The target is the tRNA-splicing endonuclease of Methanopyri, or possibly one domain of it, an enzyme that cuts introns out of precursor tRNAs.

Target sequence: MLCAGNGGKELPRAKVFEGGSLVSKDYEDLKRRYFGTEHGNVLFLDPFETVYLTEKGEIDPETPEGEPMSVEELLSFFERRRPGFRAGYVVYRDLTERGYVVKSGFKYGGRFRVYEEDPDREHSKYVVRVVEPDTELSTRDVLRATRLAHSVRKDFVLAVVEDVEEPRIEYVMWRWKRL

Starting binder, a 64-residue minibinder: GNEGLTPDERAQKEERIARLRAQIRYTKMLLDNPAKYLEDAEEYRIVRAAYEDAKKALAETEAL

In silico complex, binder last:
């Protein structure tokens, strides 16, 4: 008997939790593209990676109970724990679409370490901080961030998200200079 | 310990610790009720290995 089995490709299933998602099989392509962090034989995707790969049709996200989740359900789920997540996702997606490898900090949902190539072999090129137009930044904070970034050969970038529904992002690079 | 770490290195260590703790908590939840969350014994074994590896990684990270 000819069995058609899985004649097409099944997407990796991703179990969603507050820290992102867990993929227990069929993730080698994702790992090769620098998504996630592997522990044992499991790939852990962060929240931005989880939404992005779902939106691109590359993973099937689900609740721990196995119920499918949509992109909008993921956005709402992660935003409950990380205010400003939607603005962060807009920036994450934009940078990823530009060909960067983007890694988020767990503590700060709106900060990204941005790499031009393999993050395991190089330091990040940019530290990107996501802000909304009404965000107040002190000159002391900006000076500290820019001087620190300069001392470790990174560029500090503000990503100003004007509108998450029809995304408009302005990237403002701040460089510390001694004149 | 934390002696000798730059502020950036300390921040990265704290972020890694927080990420590992979330992963450990989640994998433990799955392992505590596998009939509810996991498909079979193979998936249980895979997730248990991830749980144990994350615990080792946490202990190593905290020791730096």
């Amino acid at each position: 008997m000819l069995c058609a089995g899985n004649g097409g490709k099944e997407l990796p299933r991703a179990k969603v939790f507050e820290g992102g998602s867990l993929v227990s099989k069929d993730y080698e392509d994702l790992k090769r593209r620098y998504f996630g962090t592997e522990h044992g034989n499991v790939l852990f995707l962060d929240p931005f990676e989880t939404v992005y790969l779902t939106e691109k049709g590359e993973i099937d996200p689900e609740t721990p109970e196995g119920e499918p989740m949509s992109v909008e359900e993921l956005l709402s789920f992660f935003e409950r724990r990380r205010p400003g997540f939607r603005a962060g996702y807009v920036v994450y997606r934009d940078l990823t679409e530009r060909g960067y490898v983007v890694k988020s900090g767990f503590k700060y949902g709106g900060r990204f370490r941005v790499y031009e190539e393999d993050p395991d072999r190089e330091h990040s090129k940019y530290v990107v901080r996501v802000v909304e137009p009404d965000t107040e930044l002190s000159t002391r904070d900006v000076l500290r961030a820019t001087r620190l970034a300069h001392s470790v050969r990174k560029d500090f970038v503000l990503a100003v998200v004007e509108d998450v529904e029809e995304p408009r992002i302005e990237y403002v690079m701040w460089r510390w200079k001694r004149l | 310990g934390n002696e000798g770490l730059t502020p950036d290195e300390r921040a990265q260590k704290e972020e890694r610790i927080a990420r590992l703790r979330a992963q450990i908590r989640y994998t433990k939840m799955l392992l505590d009720n596998p009939a509810k969350y996991l498909e079979d014994a193979e998936e249980y074994r895979i997730v248990r290995a991830a749980y144990e590896d994350a615990k080792k990684a946490l202990a190593e990270t905290e020791a730096l």

The site is made mostly of strands and loops. It presents hydrophobic side chains (F17, L22, V42, F44, P64, F106) among polar and charged ones (R13, K15, E18, S24, H39, N41, E65). The binder meets it with two helices and the loop between them. All structures and binding outcomes described here are computed predictions, not measurements.

## Design 1: A22->S

A22->S, compared with the starting binder, is predicted to enhance affinity for the target. Both side chains rest against target F106 from helix 1. The new contacts appear elsewhere: binder E15 now lies against target K107 and hydrogen bonds to its backbone. Serine may help indirectly by settling the helix against this loop. The design becomes the running best.

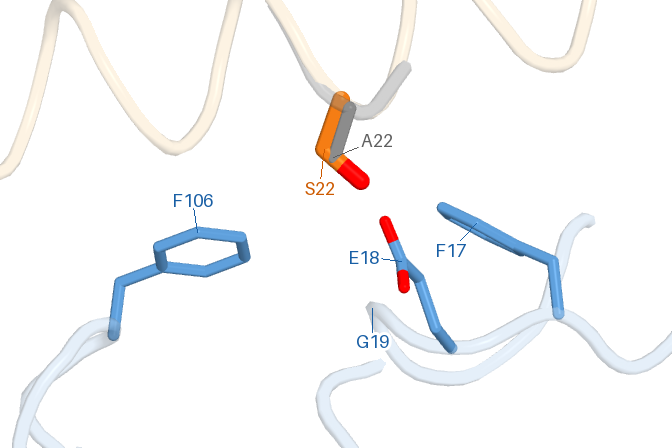
A22->S near target F17, E18 and F106, with the old side chain in gray, the new one in orange and target residues in blue. Dashes in these pictures mark polar contacts in a single prediction; only those that persist from model to model count as bonds in the text.

## Design 2: R19->Q

The binder is changed by R19->Q, and the predicted result is impaired binding. In helix 1, arginine hydrogen bonds to the backbone of target S104 and lies against F106. The shorter, neutral glutamine keeps only the F106 contact, and binder E15 loses its packing with target F106 and K107. The change is discarded.

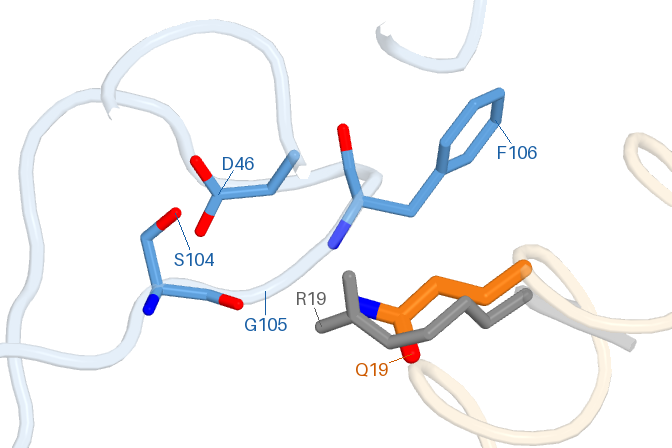
R19->Q with target D46, S104, G105 and F106.

## Design 3: R19->L

Relative to the running best, R19->L is expected to make a poorer binder. Leucine still meets target F106 but cannot hydrogen bond to S104, and binder E15 again loses its packing with F106. Hydrophobic contact alone appears insufficient here, so R19 stays.

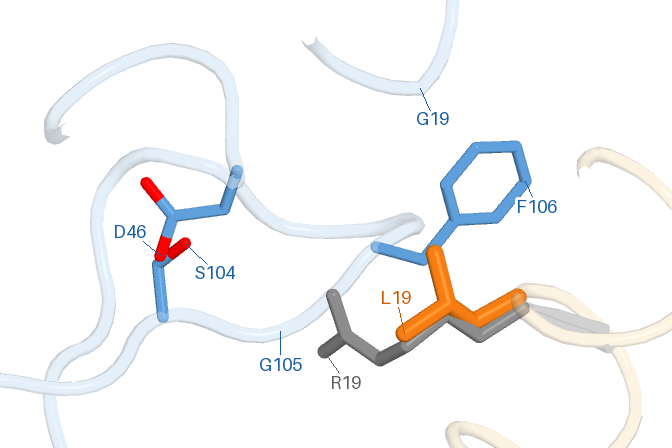
R19->L with target D46, S104, G105 and F106.

## Design 4: E14->L

Following E14->L, modelled binding is reduced. This helix 1 position is peripheral: glutamate grazes target K107, and leucine grazes Y108. Binder E15 gains a salt bridge with target R113, and binder E43 a hydrogen bond to target S24. However, E15 gives up its F106 packing and its hydrogen bonds to the F106 and K107 backbone, which may outweigh those gains. E14 is retained.

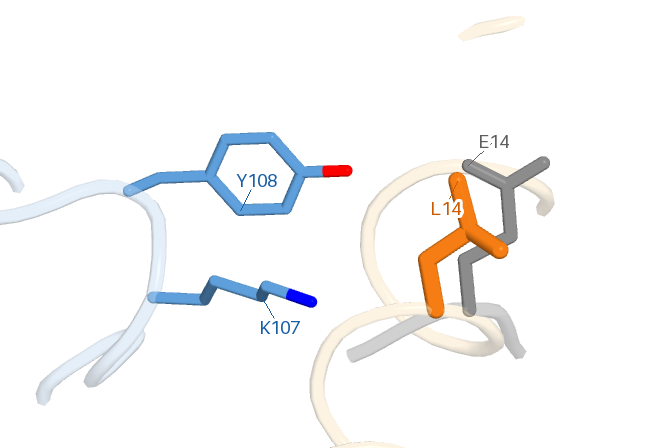
E14->L with target K107 and Y108.

## Design 5: R19->K

For R19->K against the running best, the computed outcome is essentially flat. Lysine loses the packing with target F106 but keeps the hydrogen bond to the S104 backbone. Binder E15 trades its F106 packing and K107 backbone bond for a salt bridge with target R113. Together with glutamine and leucine, this suggests that position 19 needs a long, positive side chain able to reach S104. The running best keeps arginine.

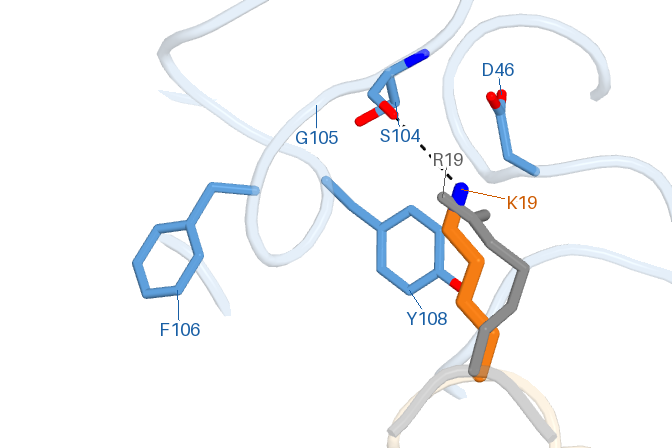
R19->K with target D46, S104, F106 and Y108.

## Design 6: L30->G

L30->G is predicted to yield a much looser binder. Leucine in helix 1 only brushes target K15, L22 and P64, yet with glycine the binder cannot be placed reliably on the target. Such light contacts hardly explain the loss. Glycine may destabilize the helix or leave a cavity beside the interface. L30 is kept.

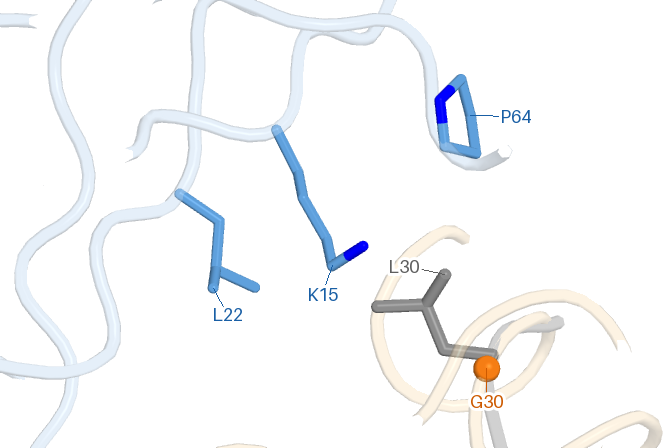
L30->G, with the variant laid onto the earlier design's pose, beside target K15, L22 and P64.

## Design 7: I46->K

I46->K, compared with the running best, is predicted to enhance affinity. Isoleucine in helix 2 sits against target N41. Lysine extends along target S24 and hydrogen bonds to its backbone, so a flexible chain with a donor at its tip seems to suit this polar loop. Although binder K36 loses its packing with target E65, the design becomes the running best, carrying S22 and K46.

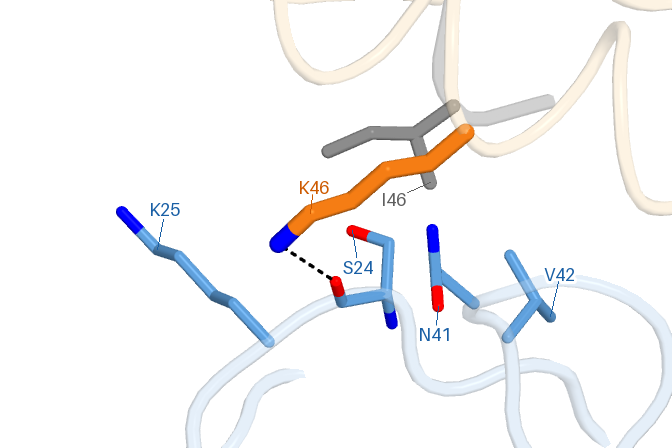
I46->K with target S24, K25, N41 and V42.

## Design 8: E15->Q

The binder is changed by E15->Q, with impaired binding predicted. From helix 1, glutamate lies along target G105, F106 and K107 and hydrogen bonds to the backbone of the latter two. Glutamine keeps the G105 and F106 contacts but lets go of K107. Losing the negative charge near that lysine may be costly in this binder. E15 remains.

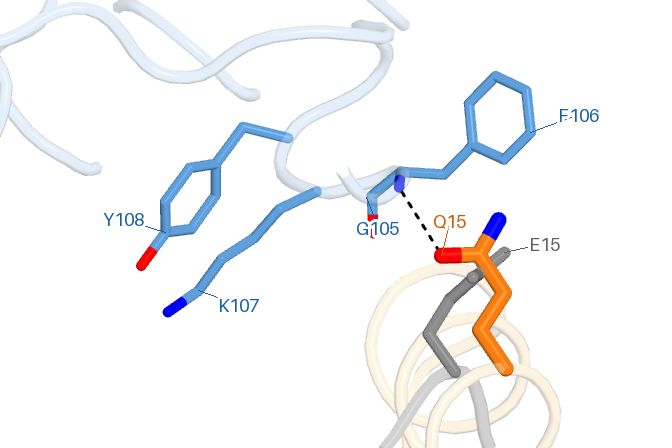
E15->Q with target G105, F106, K107 and Y108.

## Design 9: K36->N

Relative to the running best, K36->N is expected to make a far poorer binder. In the binder's loop, lysine is only marginally in contact with target E65, and asparagine with P64. These contacts do not account for the drop, though lost charge attraction or an altered loop shape could contribute. The change is dropped.

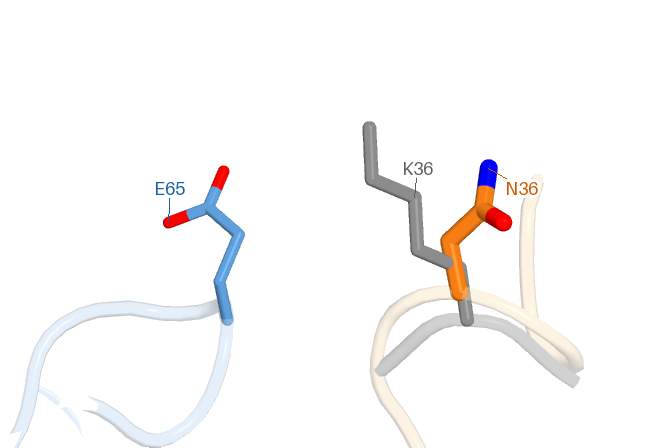
K36->N with target E65.

## Design 10: K46->L

Following K46->L, modelled binding is greatly reduced. Leucine still lies against target S24 but cannot bond to its backbone. Since lysine also outperforms isoleucine, the polar, charged tip probably matters more here than hydrophobic bulk. K46 is retained.

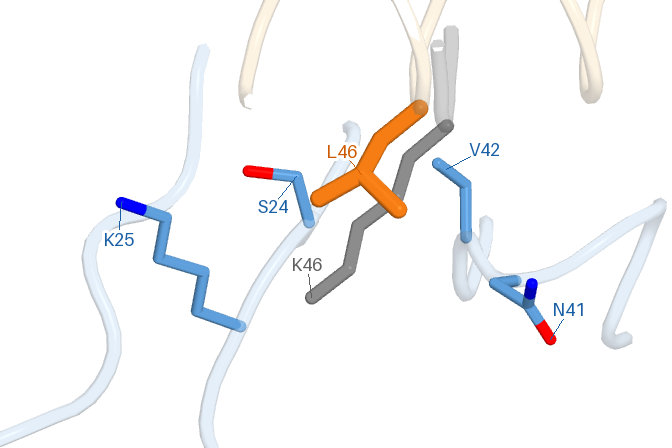
K46->L with target S24, K25, N41 and V42.

## Design 11: Q23->K

For Q23->K against the running best, the computed outcome is strongly negative. Glutamine in helix 1 rests against target F44. Lysine instead forms a salt bridge with target E18, and the binder shifts on the site. Binder E15 loses its bond to the target K107 backbone, and binder S22 leaves target F106. The new charge pair apparently does not make up for the disturbed fit, and the change is discarded.

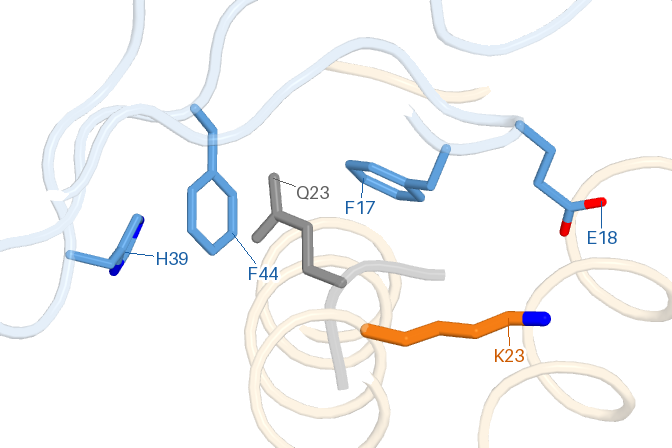
Q23->K with target F17, E18, H39 and F44.

## Design 12: E43->K

E43->K is predicted to yield a much looser binder. Glutamate in helix 2 hydrogen bonds to target S24, whereas the lysine variant has no dependable bound arrangement. Target R13, K15 and K25 are nearby, so reversing the charge plausibly turns attraction into repulsion. E43 stays.

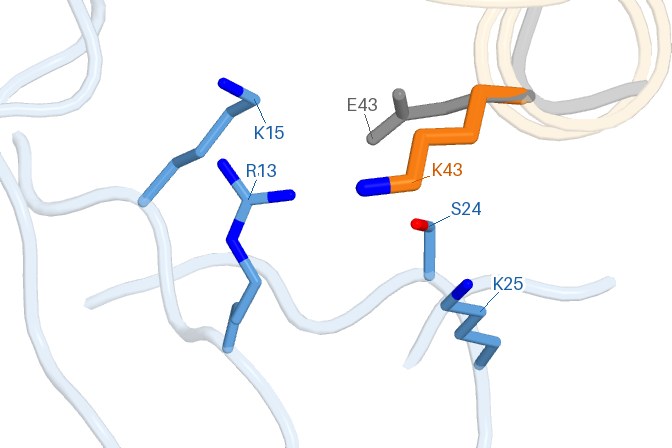
E43->K, with the variant laid onto the earlier design's pose, beside target R13, K15, S24 and K25.

## Design 13: T27->S

T27->S, compared with the running best, is predicted to reduce affinity sharply. Threonine in helix 1 sits against target F44. Serine, lacking the methyl group, makes no lasting target contact. The binder moves, and its E15 loses packing with target K107. That small nonpolar contact seems to help seat the helix, and T27 is kept.

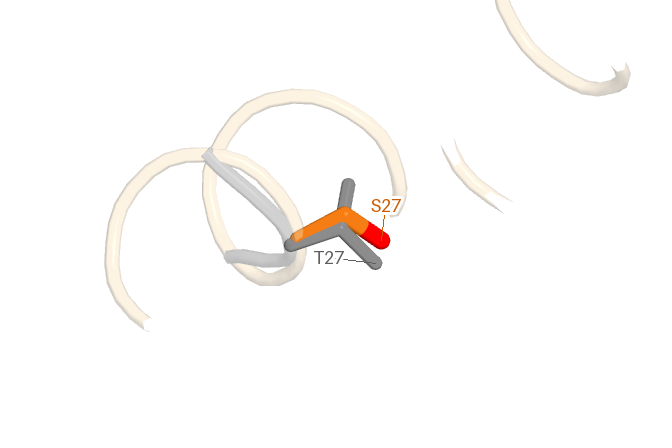
T27->S, with the old binder laid onto the new pose and no target residue close enough to be drawn.

## Design 14: Q23->Y

The binder is changed by Q23->Y, and enhanced binding is predicted. Where glutamine meets target F44, tyrosine spans F17, H39 and F44. A broad, uncharged ring probably fits this aromatic cluster better than either glutamine or lysine. Binder S22 loses a hydrogen bond to target E18, but the design becomes the running best, carrying S22, Y23 and K46.

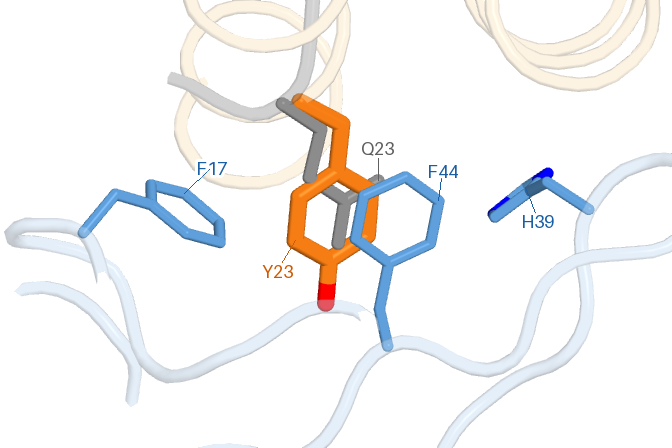
Q23->Y with target F17, H39 and F44.

## Design 15: D8->E

Relative to the running best, D8->E is expected to make a roughly equivalent binder. Aspartate, early in helix 1, touches target L148. The longer glutamate also reaches V152 and forms a salt bridge with K154. These additions bring no clear benefit, perhaps because they lie at an exposed edge where water competes. D8 remains.

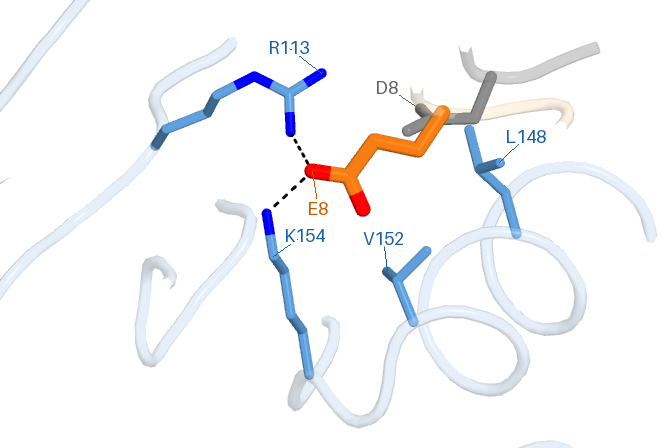
D8->E with target R113, L148, V152 and K154.

## Design 16: A18->G

Following A18->G, modelled binding is about the same. Alanine in helix 1 lies against target F106 and K107, while glycine only skims F106. Binder E15 also loses its bond to the target K107 backbone. These contacts seem dispensable in this binder, but with nothing gained, A18 is retained.

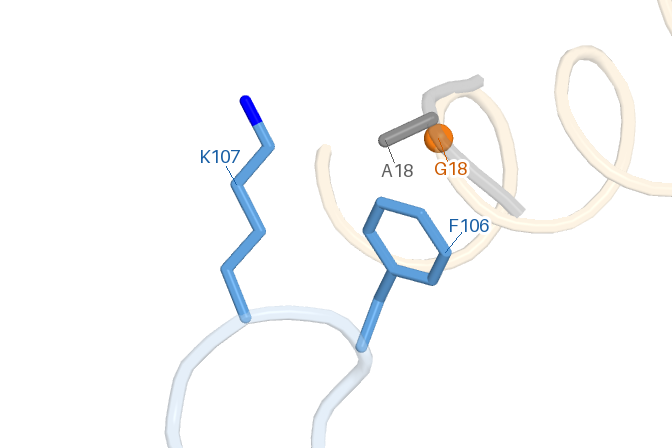
A18->G with target F106 and K107.

## Design 17: E15->Q

For E15->Q, now against a running best that contains Y23, the computed outcome is essentially flat. Glutamine stays against target G105 and F106 but leaves K107, and its backbone hydrogen bonds move from F106 and K107 to S104 and G105. Binder A18, R19 and S22 lose their packing with target F106. The same change is unfavorable in design 8, so Y23 may make the binder less dependent on this loop. The running best keeps E15.

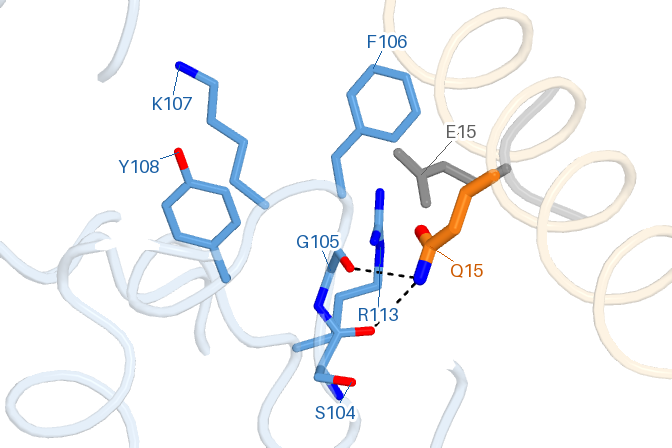
E15->Q with target S104, G105, F106 and K107.

## Design 18: R25->Y

R25->Y is predicted to yield a much looser binder. Arginine in helix 1 forms a salt bridge with target E18, while tyrosine finds no stable partner. Binder D8 leaves target L148, and binder E15 loses its packing and backbone bond with target F106. A new salt bridge between binder E43 and target K15 does not compensate. The pairing with E18 likely helps hold the helix in place, and the change is discarded.

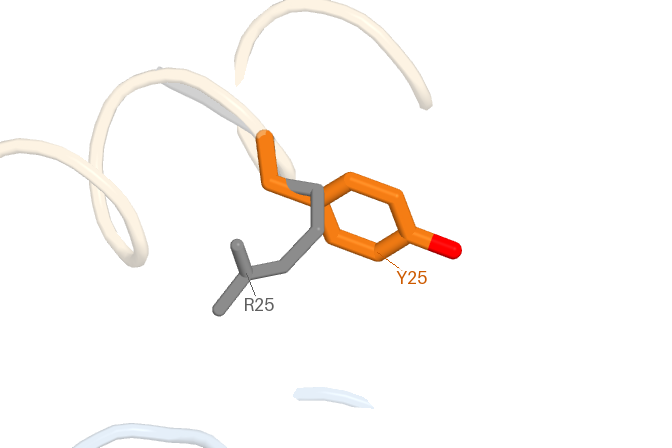
R25->Y, with the old binder laid onto the new pose and no target residue close enough to be drawn.

## The overall best and what the target favors

The overall best is design 14, which combines A22->S, I46->K and Q23->Y. It is predicted to bind far better than the starting binder, with a confidently modelled interface.

Final sequence: GNEGLTPDERAQKEERIARLRSYIRYTKMLLDNPAKYLEDAEEYRKVRAAYEDAKKALAETEAL

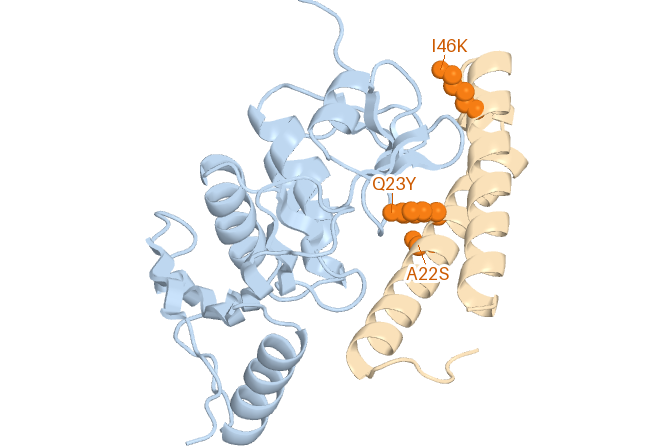
The whole final complex, with the target in pale blue, the binder in pale orange and the side chains that differ from the start as orange spheres.

The predictions favor a first helix that covers the target's aromatic center, with tyrosine at binder position 23 against F17, H39 and F44, and threonine at 27 against F44. Beside the target's F106 loop, they favor serine over alanine at 22 and arginine or lysine at 19 to reach the S104 backbone. Glutamate at 15 is at least as good as glutamine. Binder Y26, M29, Y37, E39, A50 and D53 also line the interface, but their importance is untested.

Around this center, the predictions favor specific polar partners: arginine at binder position 25 for target E18, and glutamate at 43 and lysine at 46 for the S24 loop. They disfavor a positive charge at 23 or 43, leucine at 14, 19 or 46, and a smaller side chain at 27. Binder L30 and K36 are best preserved despite their light contacts, and an added salt bridge alone is no assurance of better predicted binding.